# Nanobody mutants against YgaV

The target is the putative HTH-type transcriptional regulator YgaV from Pseudomonadota.

Target sequence: MTPEDQDELDVRIASMAKALGHPARLKILRLLARTPGCIGGDIVEAVGLAQSTVSEHLRILKAAGVIEGQIVPPRVCYSLAAGALTPLAVLTRDLEIAGRESGGCVTPISDQG

Starting nanobody (VHH), numbered sequentially along the chain: EVQLVESGGGLVQPGGSLRLSCAASGRILSINTMAWYRQAPGKGRELVAGIVRSGSANYADSVKGRFTISRDNAKNTLYLQMNSLRPEDTAVYYCAAEVVVIGDDDSYYLDDEFYWGQGTLVTVSS

A model of the two together, with the target as the first chain:
């Protein structure tokens, strides 16, 4: 993996993390995760927010690639984008493992074993 | 500049087949949902088929079993295979795409509206 490849991956991961960084968007994602198939207009009712606010949250999630919208006129049907969150999941898992195995930051006053 | 360019339209006899293509170009991070719409003379534009990035597709009832939508995400290209064509399929076919664009400052954004191609004419006639 080249440094450029790593930078591109980090941009994608950061984008996903930003998209998840709102309680309302987490609520939407949990709803989608527990619903088989895709969800049409019920998202507004289920989340309990104004339609314009829900629409903006959906746009943010779509731009990050976390959800997909299928066109089923007269509306759009939303679902989780399969496999989209894998890079973020791997990063968070690796950081958690590294944090458990870290000896912590040592600021020695004297060198002791 | 993001552009969608359709190709593959033409004149065909009833029962015939055509394959439409739509190539997307420009500063594109990714393309979410893509779709084919059509507009017959004197009628409104209607959805023919849509396909999400993961490959899940849906179709208008009038074309189910006869048309197949597909996409090549590596080439940012959308396809429509049209079989068993009927005179009522005569229309201008438009490519539409929900595009995540790379901006001038290397940020990215998604517009509220689809990007649209110029259309390609399909005529089904004896």

Every structure and every effect on binding here is a computational prediction, not a measurement.

## 1. Mutant F114Q

Q: Would F114Q, in the binder's CDR3, be expected to mature affinity?

A: No, it erodes predicted affinity, and the starting design remains the current lead. The ring of F114 rests against target I71, whereas the glutamine mutant cannot be placed reliably on the target. A polar amide is probably a poor partner for that hydrophobic side chain.

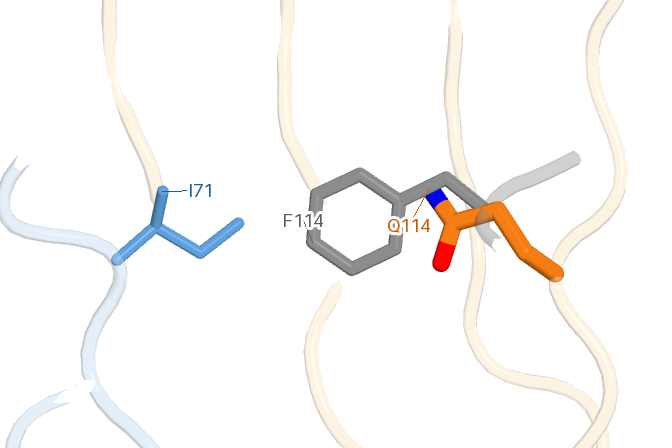
F114Q beside target I71, with the old side chain in gray, the new one in orange and the target in blue. The close-ups each come from a single predicted structure, whose polar contacts are dashed; the description keeps to bonds found in a majority of the models.

## 2. Mutant V52I

Q: Is V52I, in CDR2, bad news for binding?

A: Yes, the prediction is bad news, and the mutation is dropped. Binder V52 lies against target E68 and Q70. Isoleucine adds only a methylene group, yet no dependable complex emerges, which suggests little spare room against this target strand.

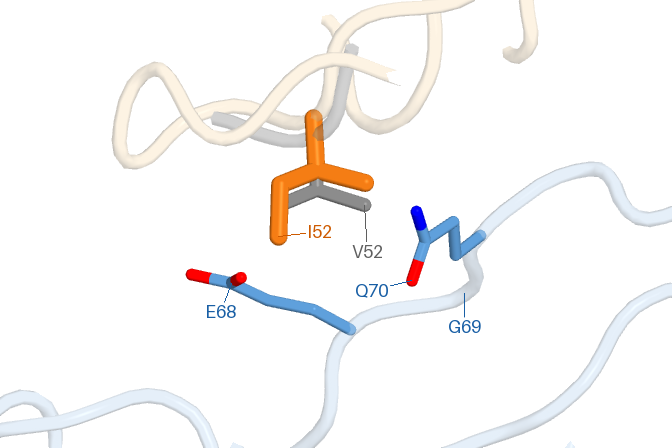
V52I next to target E68, G69 and Q70.

## 3. Mutant V52R

Q: If the current lead acquires V52R, which way would binding move?

A: Downward, by prediction, so valine stays. Its fit against target E68 and Q70 gives way to an uncertain binding mode. Arginine could in principle pair with E68, but its long, charged side chain may not fit where the compact valine sits.

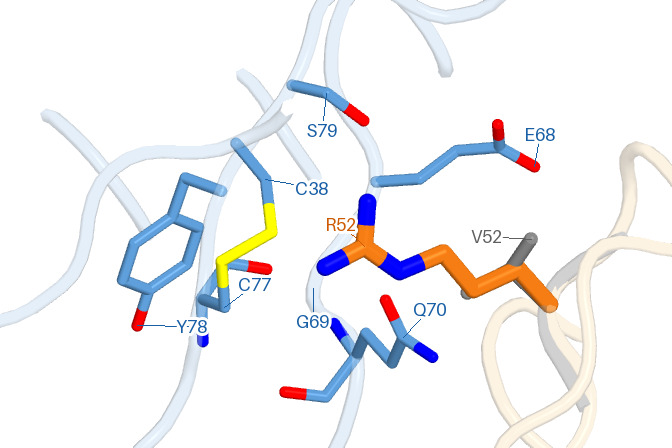
V52R laid onto the earlier design's pose, with target residues including E68, Q70 and Y78.

## 4. Mutant V100I

Q: Would V100I, in CDR3, count as an affinity-maturing mutation?

A: No, computed affinity falls, and the current lead stands. Binder V100 touches A63 on a target helix, while the isoleucine mutant finds no convincing position on the target. The extra bulk may hold the loop away from the helix.

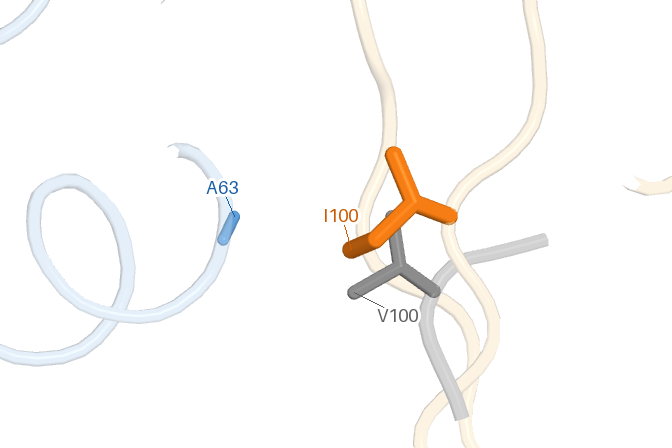
V100I beside target A63.

## 5. Mutant V100A

Q: Does V100A, at the same position, spell trouble for binding?

A: Yes, modelled binding weakens, and the mutation is set aside. No trustworthy complex results, and alanine may be too short to reach target A63 as valine does. Since a larger and a smaller side chain both lose, this position appears sensitive to size.

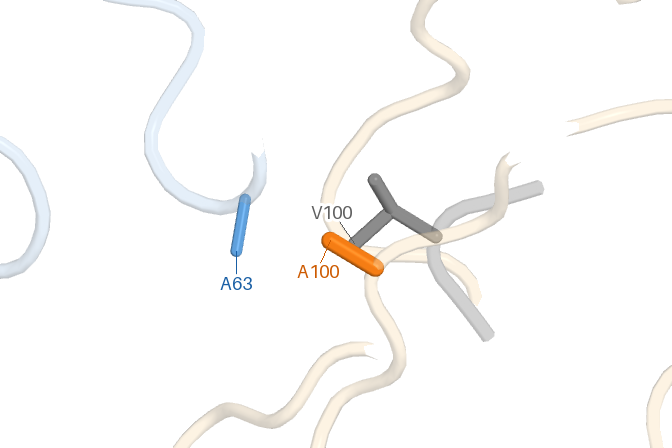
V100A beside target A63.

## 6. Mutant A35S

Q: Suppose the current lead takes on A35S in CDR1. Where would binding go?

A: It is predicted to go down, so alanine is kept. Binder A35 only grazes target I71, and the serine mutant has no well-defined placement. So faint a contact explains little, although a hydroxyl may be unwelcome beside the nonpolar I71.

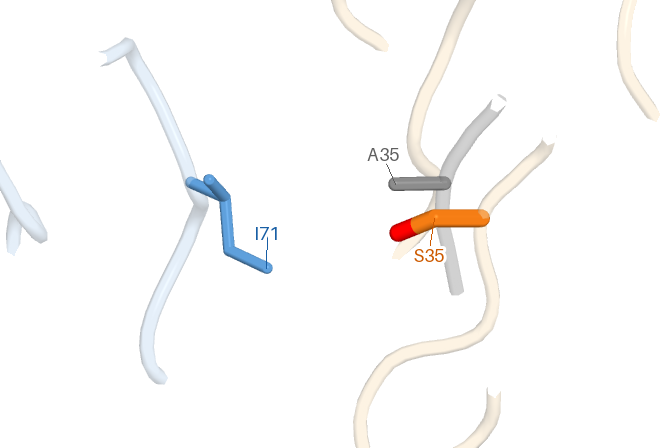
A35S near target I71.

## 7. Mutant F114W

Q: Would F114W, in CDR3, mature affinity?

A: No, it lowers predicted affinity and is not kept. Tryptophan is aromatic, like the phenylalanine that meets target I71, but the mutant cannot be positioned with confidence. Taken with F114Q, this suggests that the site needs the right shape as well as hydrophobic character.

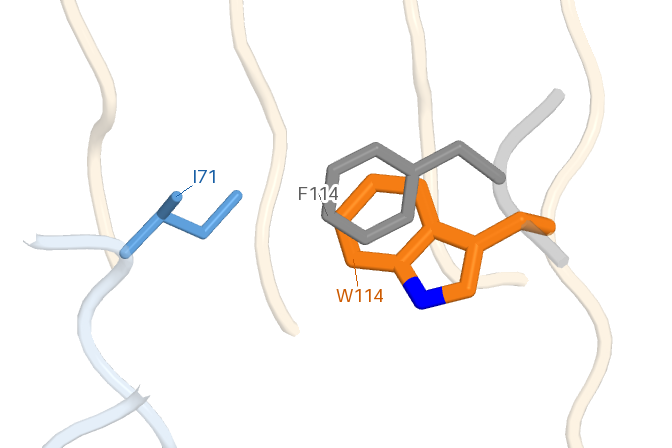
F114W beside target I71.

## 8. Mutant L110S

Q: Is L110S, in CDR3, bad news for the binder?

A: Yes, binding is expected to suffer, and leucine stays. Binder L110 nestles against target R59, K62 and A63, whereas serine leaves the complex in doubt. Arginine and lysine have long hydrocarbon stems beneath their charges, and a small polar residue probably cannot cover them as leucine does.

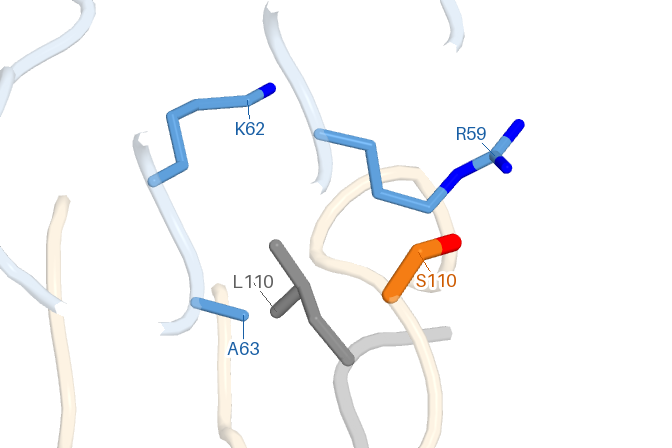
L110S laid onto the earlier design's pose, with target R59, K62 and A63.

## 9. Mutant R53V

Q: With R53V in CDR2, which direction would binding take?

A: Downward, as computed, so the starting design is still the current lead. Binder R53 hydrogen-bonds to target E68 through its backbone, and the valine mutant settles into no reliable arrangement. Valine has the same backbone groups, so this contact alone does not explain the loss.

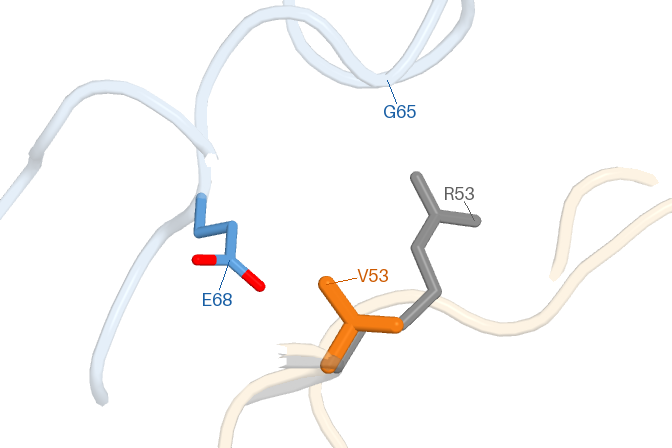
R53V laid onto the earlier design's pose, with target G65 and E68.

## 10. Mutant S107L

Q: Would S107L, in CDR3, be considered affinity-maturing?

A: Yes, it raises predicted affinity, and this mutant becomes the current lead. Binder S107 has no lasting contact with the target, but leucine reaches A14 and K18 on a target helix. The alanine methyl and the lysine stem plausibly offer it a nonpolar resting place.

Next door, binder Y108 gains contact with target R12 and a hydrogen bond from its own backbone to target S15, while binder V100 loses touch with target A63. The benefit may therefore involve more of the loop than the leucine alone.

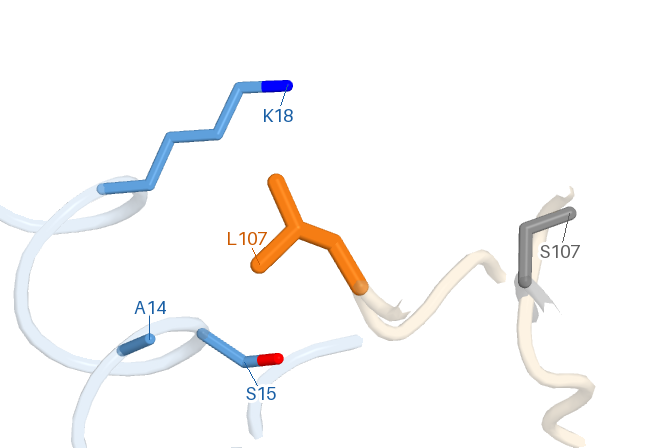
S107L with target A14, S15 and K18, the old binder laid onto the new pose.

## 11. Mutant D106G

Q: Is adding D106G, also in CDR3, bad news for binding?

A: No, the prediction is good news, and the current lead now carries D106G and S107L. Binder D106 only brushes target V11 and S15, and glycine keeps just a glancing contact with V11. No new contact accounts for the gain. Glycine may let the loop turn more easily, or it may help to remove a charge that has no partner on the target.

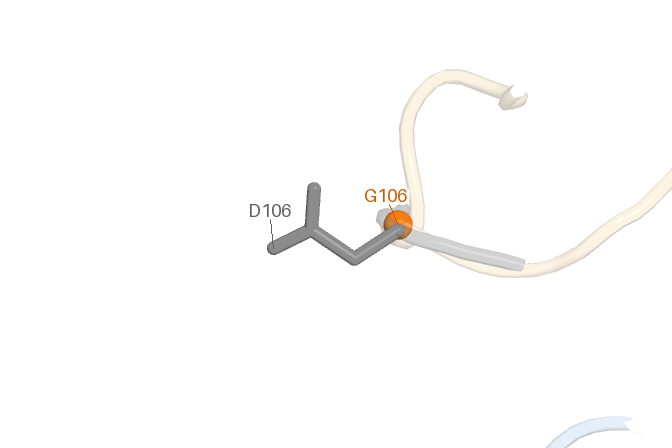
D106G, with no target residue close enough to be drawn.

## 12. Mutant Y108N

Q: If the current lead acquires Y108N in CDR3, which way would binding move?

A: Sharply downward, by prediction, and the mutation is rejected. Binder Y108 lies across target V11, R12 and S15, with its backbone hydrogen-bonded to S15. Asparagine keeps the S15 contacts and adds a side-chain hydrogen bond there, but gives up V11 and R12. Binder Y109 also loses its hydrogen bond to target K18.

These changes do not reveal a single cause. One possibility is that a polar amide against this helix costs more in lost hydration than its new bond repays.

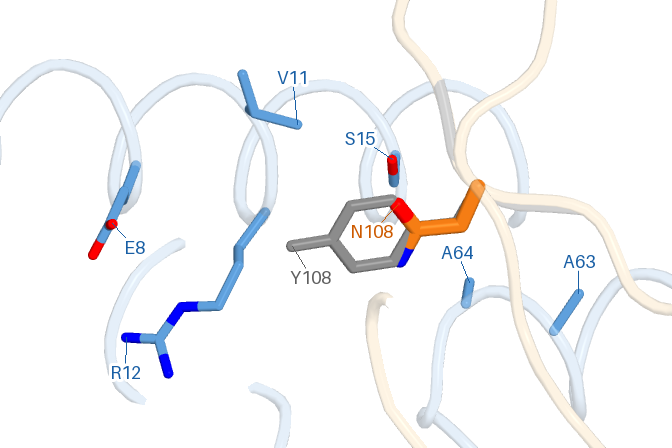
Y108N among target residues including V11, R12 and S15.

## 13. Mutant N58S

Q: Would N58S, in CDR2, be an affinity-maturing step?

A: No, it erodes modelled affinity, so asparagine is retained. Binder N58 rests on target Q70 and hydrogen-bonds to both Q70 and the backbone of target I71. Serine keeps all of this except the bond to Q70, which binder S56 now makes instead. The longer amide seems better at bridging these neighboring strand residues.

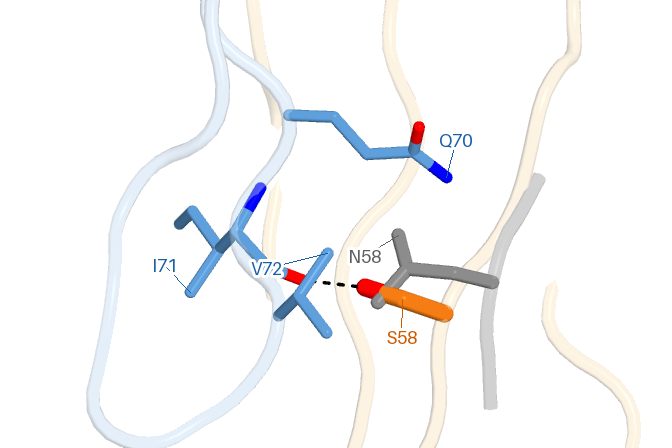
N58S alongside target Q70, I71 and V72.

## 14. Mutant V52S

Q: Does V52S, in CDR2, mean bad news for binding?

A: Yes, predicted binding declines, and the current lead is unchanged. Valine touches both target E68 and Q70. Serine stays against E68 and hydrogen-bonds to it, but loses Q70, and binder N58 loses its hold on Q70 too. The new polar bond apparently cannot make up for a looser fit along the strand.

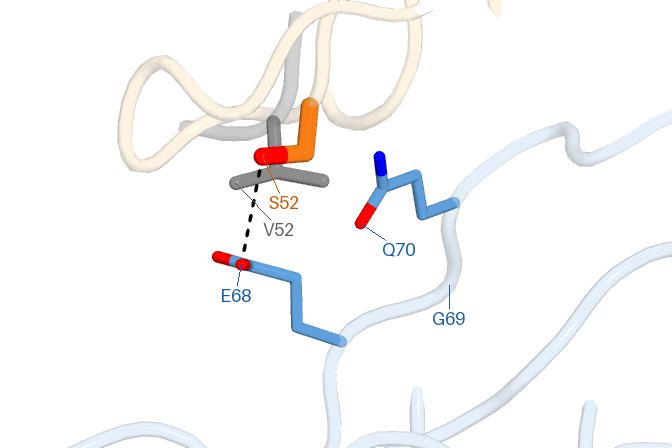
V52S next to target E68, G69 and Q70.

## 15. Mutant F114R

Q: Were the current lead to take on F114R in CDR3, where would binding head?

A: Steeply downward, as computed, and phenylalanine stays. With arginine replacing the ring that meets target I71, no credible binding mode is found. A charged group probably suits this hydrophobic spot poorly, in keeping with the preference for phenylalanine over glutamine and tryptophan.

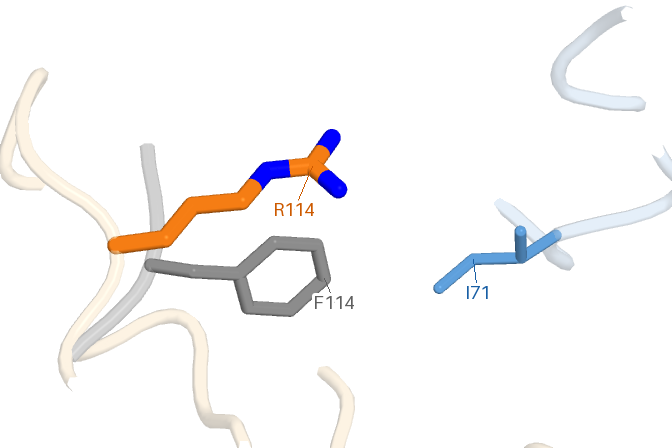
F114R laid onto the earlier design's pose, with target I71.

## 16. Mutant D105Q

Q: Would D105Q, in CDR3, mature affinity?

A: No, it greatly reduces predicted affinity and is discarded. In the current lead, binder D105 forms a salt bridge with target K18. Neutral glutamine cannot supply that charge pairing, and the mutant's placement becomes uncertain. The bridge may help hold this stretch of CDR3 against the helix.

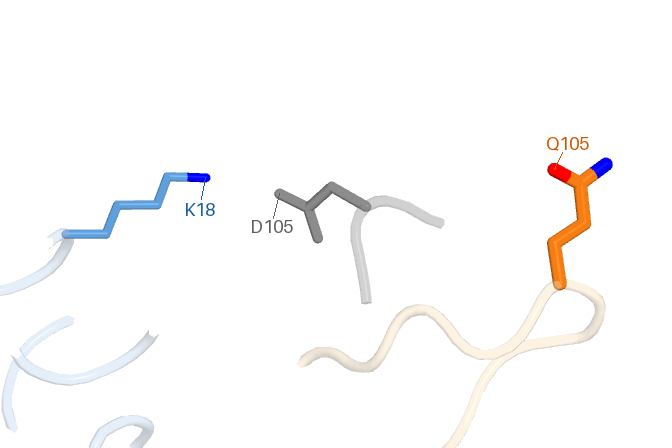
D105Q laid onto the earlier design's pose, with target K18.

## 17. Mutant V52I

Q: Is V52I bad news for binding now that the current lead carries D106G and S107L?

A: Yes, binding is again predicted to weaken, so valine remains. This time the complex is well enough defined to show isoleucine touching target E68 and Q70, just as valine does. The contacts do not explain the difference, though a close fit to valine's size would agree with every substitution tried here.

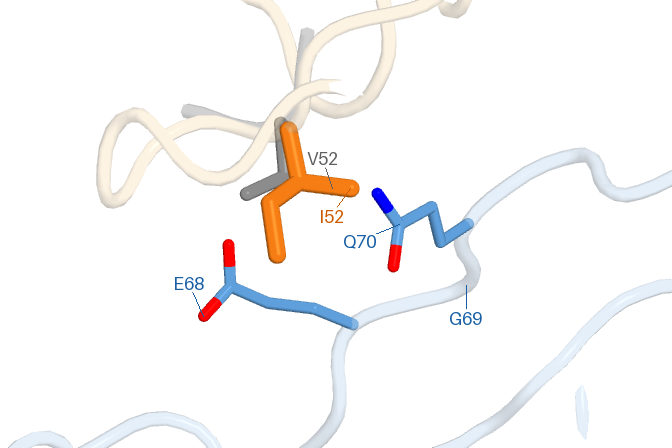
V52I next to target E68, G69 and Q70.

## 18. Mutant Y108A

Q: If the current lead acquires Y108A in CDR3, which direction would binding move?

A: Strongly upward, by prediction, and this mutant becomes the current lead. Alanine gives up the tyrosine's packing against target V11, R12 and S15 but keeps the backbone hydrogen bond to S15. Binder L29, in CDR1, now settles against target E8 and R12, and its backbone hydrogen-bonds to R12. Binder Y109 loses its bond to target K18.

Removing the ring may make room for CDR1 to reach the helix. Y108N also loses the ring and the Y109 bond, so those losses alone cannot explain its poor showing. It differs in leaving a larger, polar side chain and gaining no L29 contacts.

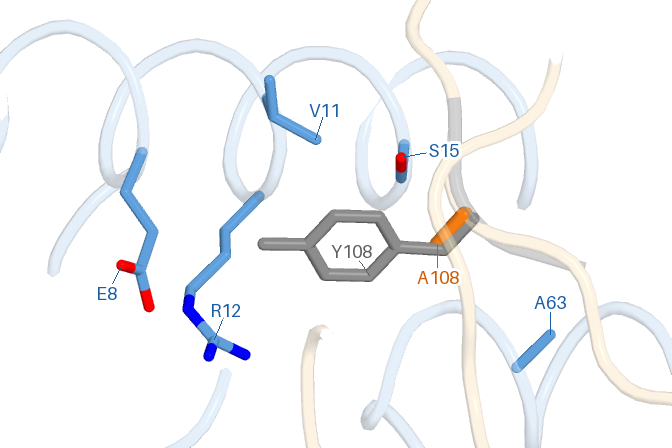
Y108A among target residues including E8, V11, R12 and S15.

## What the predictions favor against YgaV

The best design overall carries D106G, S107L and Y108A. Its predicted binding is far better than that of the starting design, and its modelled interface is moderately confident.

Final sequence: EVQLVESGGGLVQPGGSLRLSCAASGRILSINTMAWYRQAPGKGRELVAGIVRSGSANYADSVKGRFTISRDNAKNTLYLQMNSLRPEDTAVYYCAAEVVVIGDDGLAYLDDEFYWGQGTLVTVSS

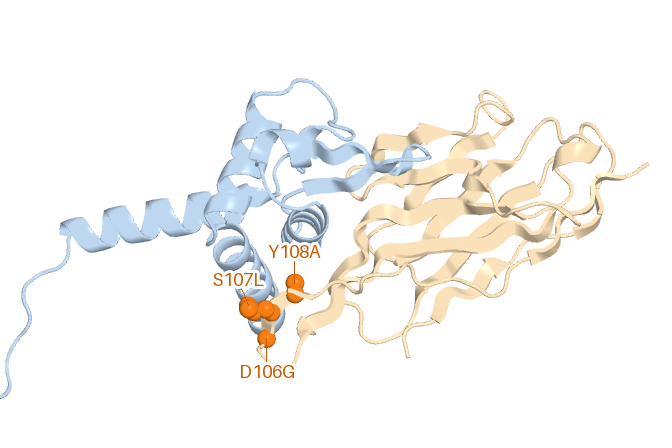
The whole final complex, with the target in pale blue, the binder in pale orange and the side chains that differ from the start as orange spheres.

Along the target strand around E68 to I71, the predictions favor close-fitting side chains supported by hydrogen bonds. Binder T33, L47 and F114 gather around target I71, with phenylalanine preferred at 114. A compact valine at binder position 52 meets target E68 and Q70, and the amide of binder N58 links Q70 with the I71 backbone. Binder R53 and S54 hydrogen-bond to target E68.

At the target helix bearing R59, K62 and A63, they favor aliphatic side chains at binder L110 and V100. Salt bridges accompany these, from binder E98 to target K62 and from binder D112 to target R59, although no mutant tests them.

At the target helix running through E8 to K18, they favor a binder with glycine at 106, hydrophobic leucine at 107 and small alanine at 108, with L29 reaching target E8 and R12. Aspartate is preferred to glutamine at binder position 105, though its salt bridge is not among the final model's contacts.

The predictions argue against polar or charged replacements at binder positions 35, 52, 110 and 114, extra bulk at 52, 100 and 114, shorter side chains at 58 and 100, valine at 53 and asparagine at 108. They also caution against judging a mutation by an added hydrogen bond, since V52S and Y108N each make a new bond and still lower predicted binding.